Researcher: How can a nanobody grip a surface that mixes greasy side chains with charged and polar ones, which are costly to strip of water? The target is a copper-binding protein MbnP-like domain-containing protein from unclassified Flavobacteriales.

Target: MKYFFALFIFFTFFNSCDTEDKIKISLEFRHFIDEENLELNSLIYTNSSQETYSIQRLLYVVSDIKFHCENGETVSLPKYHFVNLDNLDSSILENISLPSFCTSISFTFGFSGAENSSNLYLNESDNFHNLMFWPDIIGGGYHYLKLEGKYYNSNQEEQFYNTHTGSLNGIDYSFDYEFIINETNFSTVYVDLNINNFYNNPIYSFEEYGSGIMQNEAAQQNIFNNLNDVFSIETN

Starting nanobody: QVQLQESGGGLVQAGGSLRLSCVASGRISSDAILVWFRQAPGKERKFVAAILGGKPYYAESVKGRFTISRDNAKNTVHLQMNSLKPEDTAVYYCHSEGQYPGGDYWGKGTQVTVSS

This is the structural model for those sequences.
Amino acid sequence: MKYFFALFIFFTFFNSCDTEDKIKISLEFRHFIDEENLELNSLIYTNSSQETYSIQRLLYVVSDIKFHCENGETVSLPKYHFVNLDNLDSSILENISLPSFCTSISFTFGFSGAENSSNLYLNESDNFHNLMFWPDIIGGGYHYLKLEGKYYNSNQEEQFYNTHTGSLNGIDYSFDYEFIINETNFSTVYVDLNINNFYNNPIYSFEEYGSGIMQNEAAQQNIFNNLNDVFSIETN
Amino acid sequence: QVQLQESGGGLVQAGGSLRLSCVASGRISSDAILVWFRQAPGKERKFVAAILGGKPYYAESVKGRFTISRDNAKNTVHLQMNSLKPEDTAVYYCHSEGQYPGGDYWGKGTQVTVSS
């Protein structure tokens, strides 16, 4: 009697295990200036203020990465993902296991509210804390963005710009995204960043704000107001 | 690129003083955030002092003993360290946030050793 139930259970479990598949996907962050691929250190891009500029350095963080799947299932990734273009491996997360029917992806640019706490990631092996801390004296927590380069001013002189963003004076300048996944069979989700959109709608001027904006609430607010369309997704 | 170079470390007896300097290779804007960190052997890097728009800020452990200042004419930041204690022994790093591309990279630092 015990062996008859064991044989039936084994046959049933074997069939169930064979029909439950998860897919393996990659999440890849790609970087553009409007319709063009990013080329570092080239003074060739134009913002909406008609300032010619280059990108020399790009570091940013996304957090709370979730895939929303059928039957209310949610797949959450690690606490954050740090993109640093000095390290090409930082643009790709591989071997993400999903159910076969995920309908959207969501994430936060930066860290939301109380989740943006000083020293929270002090011991992370990717050097995130040392590169991205936001000084306590201006709000604490972490930078969302370090976007740095040169531009030509109104006198055609080369100047630096440093678009460093974070929770200036404790204001939550993070931004939440959700994107629909229209495909049911894919191997990669591309997260596409159009860098020029940090500086468009509303208009942003490097010359108006100067070389550093970490203490400039108007500049921080201008970048925040531009965030709606900086990211998009594609699938392959 | 603006680079930052630390100097002025050395060996000193407890109760003594040292003055650290951090020299920038180019002009430092008046709204730059300039920071001193330190790292004791086998420990994490810790905030020591910052100067922001002329206002100094200090870690609790150094308040009243350390003074951060800047000399805009020389593109230099100073850390005057008085009443030194053995627990102040560390490599001291100078650092800039949001002023120049790469100003937040860690240099070699300058060693401070306080003997009892």

Modeller: Structures and outcomes here are both computed; no assay stands behind any verdict. Numbering is sequential, not an antibody scheme. Mutations are always in the binder, made on the parent, the best design so far.

Researcher: Tyr57 rests on target Ile137, Asp104 pairs with target Arg57 and Lys146, and Tyr105 has no steady partner. Is Tyr57→Trp, Asp104→Asn and Tyr105→Phe a predicted improvement?

Modeller: No, a large step backward, with no reliable placement. Removing the charge behind those salt bridges may contribute.

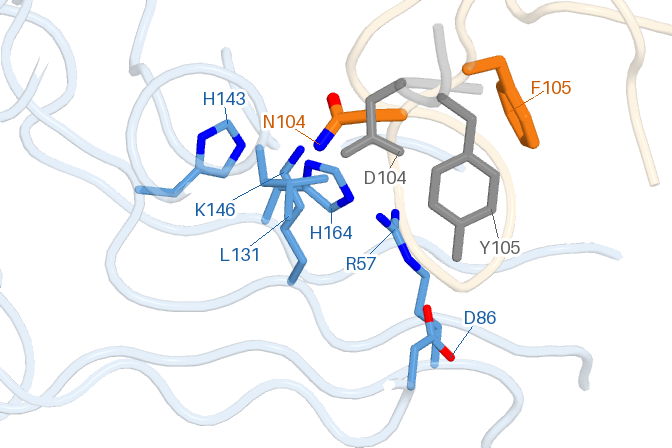
Asp104→Asn and Tyr105→Phe on the parent's pose near target Arg57 and Lys146, with old side chains gray, new ones orange and target residues blue. Throughout, dashed lines are the polar contacts of just the one model drawn; the description keeps to bonds found in a majority of the models.

Researcher: Asp31's backbone hydrogen-bonds to target Gln215. Would Asp31→Phe with Tyr57→Ser give me a better binder?

Modeller: No, an equivalent one is predicted, so the parent stays. The backbone bond survives and Ser57 still meets target Ile137, suggesting the tyrosine ring is dispensable.

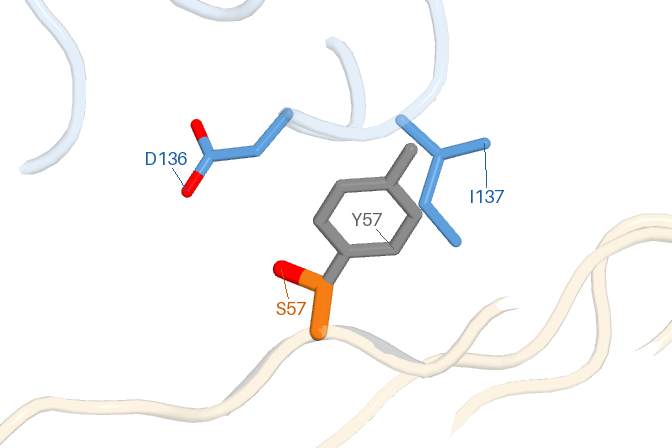
Tyr57→Ser beside target Asp136 and Ile137.

Researcher: Pro101 lies against target Gln56, Glu148, Gly149 and Phe160. How does Pro101→Tyr, with Asp104→Ala at the salt bridges, affect recognition?

Modeller: Predicted recognition is essentially unchanged, and neither is kept. Tyr101 only grazes target Phe160 and the bridges vanish, but a new hydrogen bond from binder Tyr105 to target Glu148 may compensate.

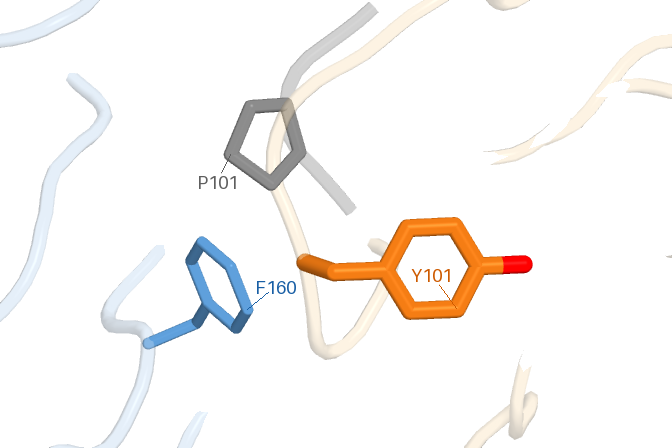
Pro101→Tyr beside target Phe160.

Researcher: Gly98 skims target Asn162, His164 and Met214, among others; Gly102's backbone bonds to target Glu148. Would Gly98→Met with Gly102→Asn beat the parent?

Modeller: Probably not; it is predicted to fall short and docks uncertainly. This CDR3 loop may lack room for added side chains.

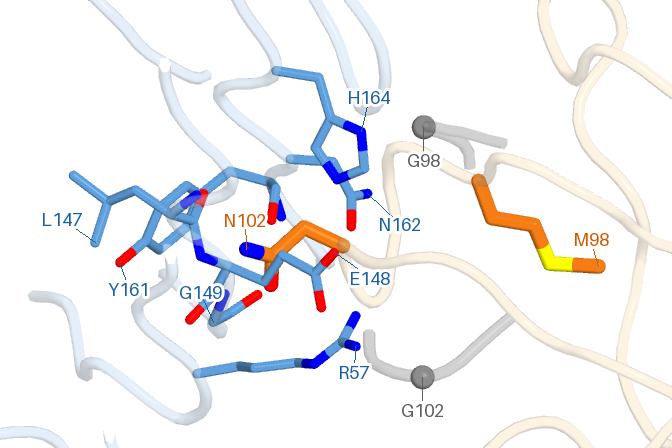
Gly98→Met and Gly102→Asn on the parent's pose, near target Glu148, Asn162 and His164.

Researcher: His95 brushes target Asn130 and Phe133. With His95→Met, plus Tyr57→Trp and Pro101→Leu at the contacts with target Ile137 and Phe160, does the variant hold on as well?

Modeller: No, it is expected to hold less well. No trustworthy arrangement emerges, so contacts cannot say why.

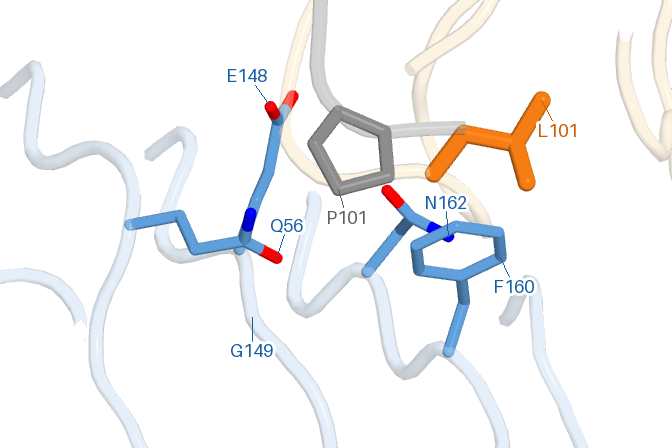
Pro101→Leu on the parent's pose, near target Gln56, Glu148 and Phe160.

Researcher: Leu52 nestles against target Ile137, Ile138 and Gln215. Classify Leu52→Tyr with Gly98→Leu, beside target His164.

Modeller: Affinity-reducing, by prediction, without a settled binding mode. Both add bulk, so crowding is plausible.

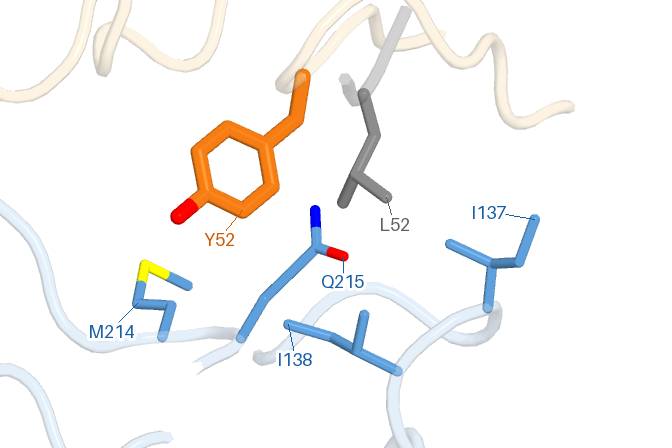
Leu52→Tyr near target Ile137, Ile138 and Gln215.

Researcher: Ile33 touches target Pro135 and Met214, and Gln99's backbone bonds to target Asn162. Is Ile33→Leu, Tyr57→Ser and Gln99→Gly a predicted improvement?

Modeller: Yes, a large one, and it becomes the parent. The binder shifts: Leu33 also reaches target Phe133, Gly99 keeps the backbone bond, and Ser57 grazes target Ile137. Framework residues Phe37, Lys46 and Phe47 gain target Asn130, Asn123 and Phe133, respectively. That broader fit may outweigh losing binder Asp104's bridge to target Lys146, though no single mutation can take credit.

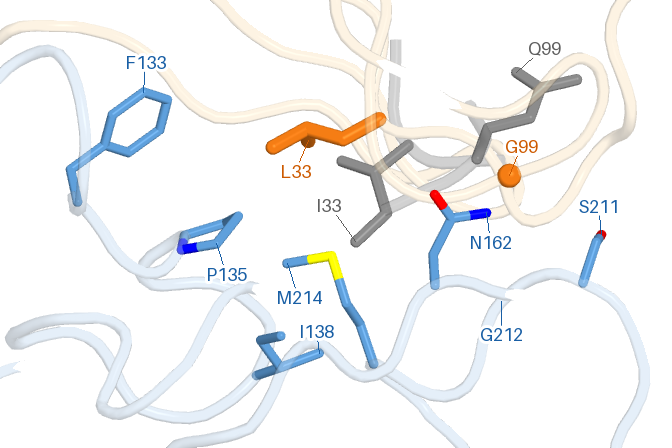
Ile33→Leu and Gln99→Gly with target Phe133, Pro135, Asn162 and Met214.

Researcher: Val35 leans on target Phe133, and Gly98 still skims target Asn162 and His164. Would Val35→Ile with Gly98→Glu give a better binder?

Modeller: No, a much worse one is predicted. Glu98 bonds to the backbone of target Ile213 and Met214, but binder Asp31 loses target Gly212, and binder Leu33 loses target Phe133. Burying a charge may cost more than those bonds repay.

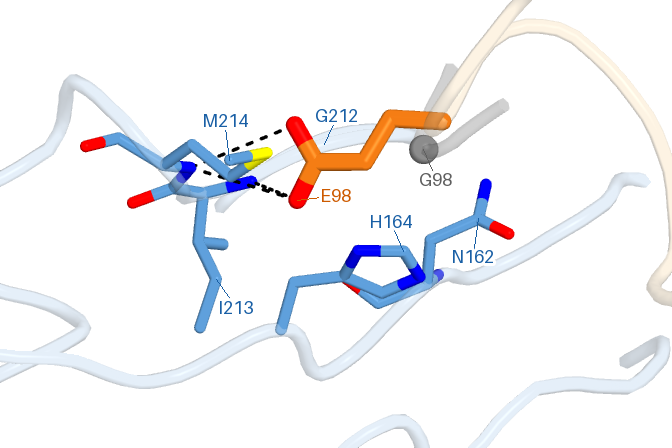
Gly98→Glu among target His164, Ile213 and Met214.

Researcher: Leu33 sits against target Phe133, Pro135 and Met214, and Pro101 against target Phe160. What do Leu33→Phe and Pro101→Thr do to recognition?

Modeller: Modelled recognition suffers badly. Both keep those partners, yet binder Gly99 and Tyr100 lose target Asn162 and Phe160. A larger ring or the loss of proline's rigidity could displace CDR3.

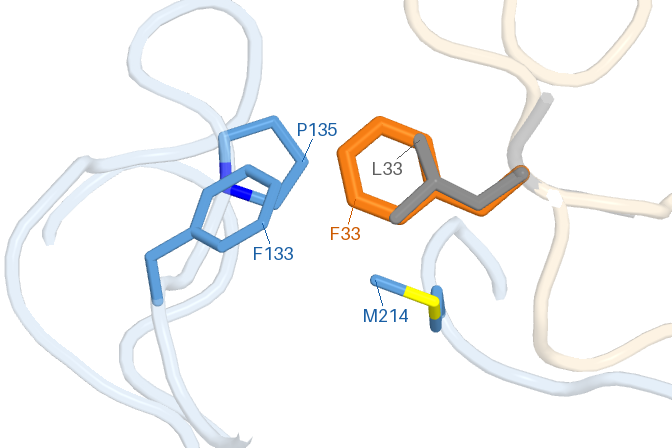
Leu33→Phe against target Phe133, Pro135 and Met214.

Researcher: Gly53 lightly touches target Gln215, while Gly98 and Gly102 brush target Asn162. Would Gly53→Thr, Gly98→Glu and Gly102→Tyr beat the parent?

Modeller: Probably not; the prediction falls far short. The new side chains find little to hold, and binder Asp31 loses target Ser211 and Gly212, perhaps because the loops sit differently.

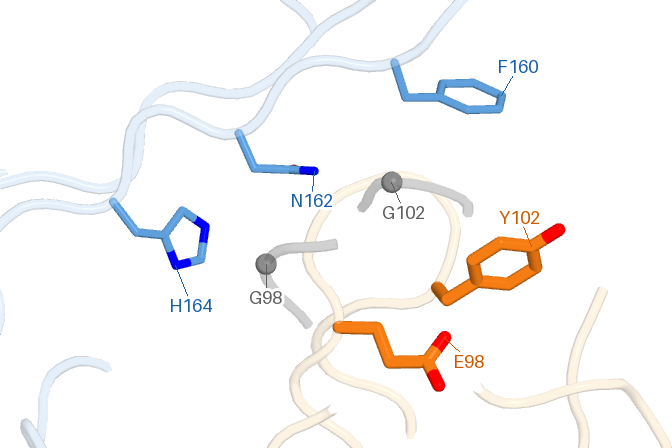
Gly98→Glu and Gly102→Tyr near target Phe160, Asn162 and His164.

Researcher: Leu52 contacts target Ile138 and Gln215, and Asp104 pairs with target Arg57. With Leu52→Gln, Gly98→Tyr and Asp104→Trp, does the variant hold as well?

Modeller: No, its computed hold is far weaker and its position unclear. The large aromatics may not fit.

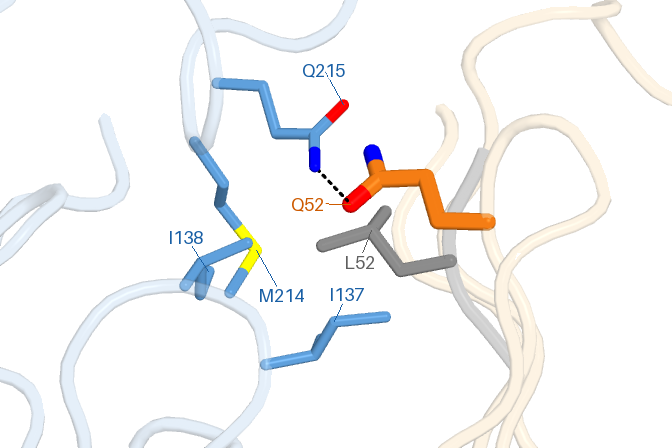
Leu52→Gln near target Ile138, Met214 and Gln215.

Researcher: Asp31 hydrogen-bonds to target Ser211 and Gly212, and Pro56 grazes target Ile137. Classify Asp31→Phe with Pro56→Thr.

Modeller: Predicted affinity-enhancing, and both carry forward. Phe31 covers those same target residues, Thr56 remains peripheral, and binder Glu97 gains a hydrogen bond to target His143. Phe31 appears in an earlier neutral variant, so any benefit may depend on the shifted pose.

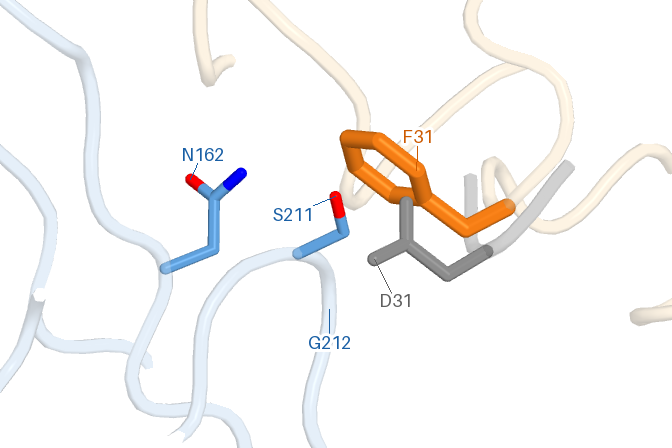
Asp31→Phe beside target Ser211 and Gly212.

Researcher: Ile51 hardly reaches target Ile137; Tyr100 rests on target Phe160 and bonds to its backbone. Is Ile51→Met with Tyr100→Glu a predicted improvement?

Modeller: Yes, and it is the new parent. Met51 stays marginal, while Glu100 keeps touching target Phe160 and hydrogen-bonds to target Ser211. A carboxylate suits that hydroxyl, which may explain the gain, though Met51 could contribute.

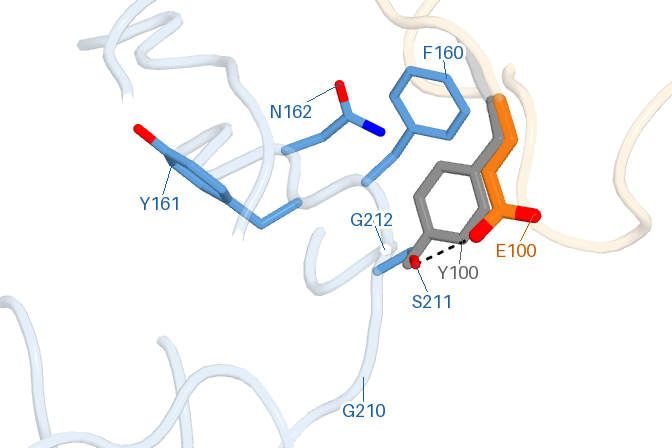
Tyr100→Glu near target Phe160 and Ser211.

Researcher: Leu33 meets target Pro135 and Met214, and Gly98's backbone now bonds to target Asn162. Would Leu33→Met with Gly98→Ala give a better binder?

Modeller: No, a far worse one is expected. Met33 adds target Phe133, but Ala98 presses on target His164 and loses the backbone bond. Even a methyl may be too much there.

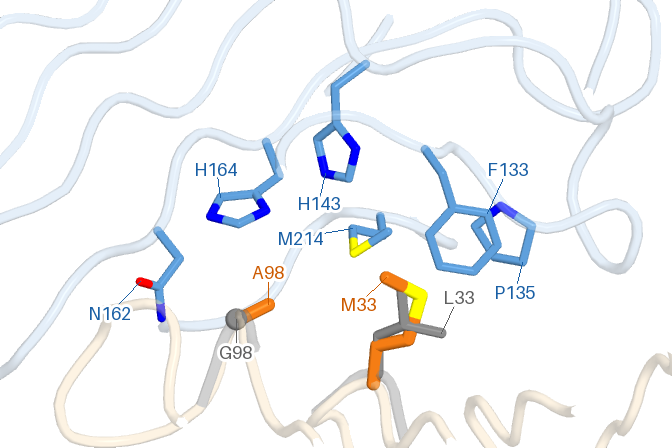
Leu33→Met and Gly98→Ala with target Phe133, Asn162 and His164.

Researcher: Met51 skims target Ile137, and Leu52 lies on target Ile138, Met214 and Gln215. How do Met51→Val and Leu52→Gln affect recognition?

Modeller: Predicted recognition suffers. Gln52 hydrogen-bonds to target Gln215 but leaves Ile138 and Met214, probably a poor exchange for hydrophobic contact.

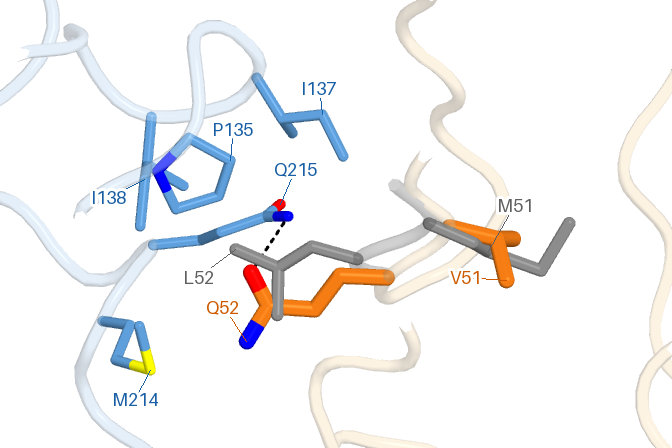
Met51→Val and Leu52→Gln near target Ile138, Met214 and Gln215.

Researcher: The backbones of Gly99 and Gly103 bond to target Asn162 and Glu148, respectively. Would Gly99→Asn with Gly103→Val beat the parent?

Modeller: Probably not; it is predicted to trail badly. Asn99 keeps its bond, Val103 loses its own, and binder Glu44 and Arg45 slip off target Asn123 and Asn130. The loop may need backbone angles that glycine adopts more easily.

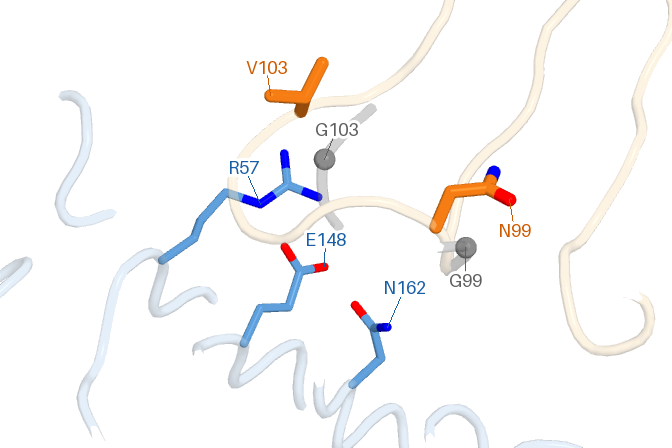
Gly99→Asn and Gly103→Val near target Arg57, Glu148 and Asn162.

Researcher: Which design is best overall?

Modeller: The one carrying Asp31→Phe, Ile33→Leu, Ile51→Met, Pro56→Thr, Tyr57→Ser, Gln99→Gly and Tyr100→Glu. It is predicted to be far better than the start, with a confidently modelled interface.

Its sequence: QVQLQESGGGLVQAGGSLRLSCVASGRISSFALLVWFRQAPGKERKFVAAMLGGKTSYAESVKGRFTISRDNAKNTVHLQMNSLKPEDTAVYYCHSEGGEPGGDYWGKGTQVTVSS

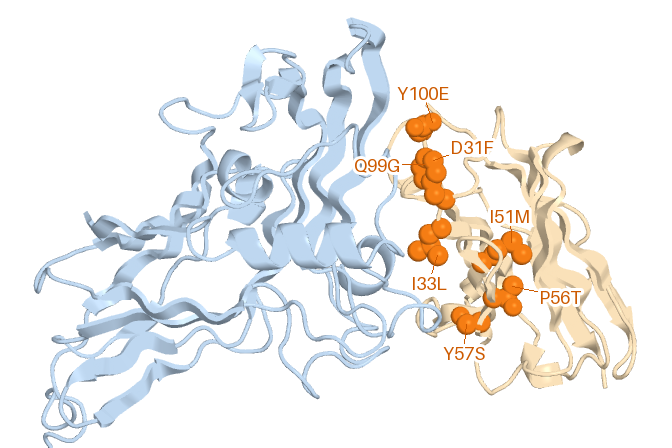
The final complex, with the target pale blue, the binder pale orange and mutated side chains as orange spheres.

Researcher: What does this target want from a binder?

Modeller: The predictions favor hydrophobic cover for target Phe133, Pro135, Ile138 and Met214, supplied by binder Leu33, Val35, Phe37, Phe47 and Leu52. Binder Phe31 and Glu100 suit the edge around target Ser211, and serine suffices at binder position 57.

Along the target's polar strands, they favor a glycine-rich CDR3: Gly98, Gly99 and Gly103 offer backbone bonds to target Asn162 and Glu148, while binder Glu97 and Asp104 meet the positive patch of target Lys146 and Arg57.

They discourage a polar residue at binder position 52 and, above all, any side chain at 98, where every variant that replaces glycine loses. Because the mutations come in groups, these preferences remain inferences.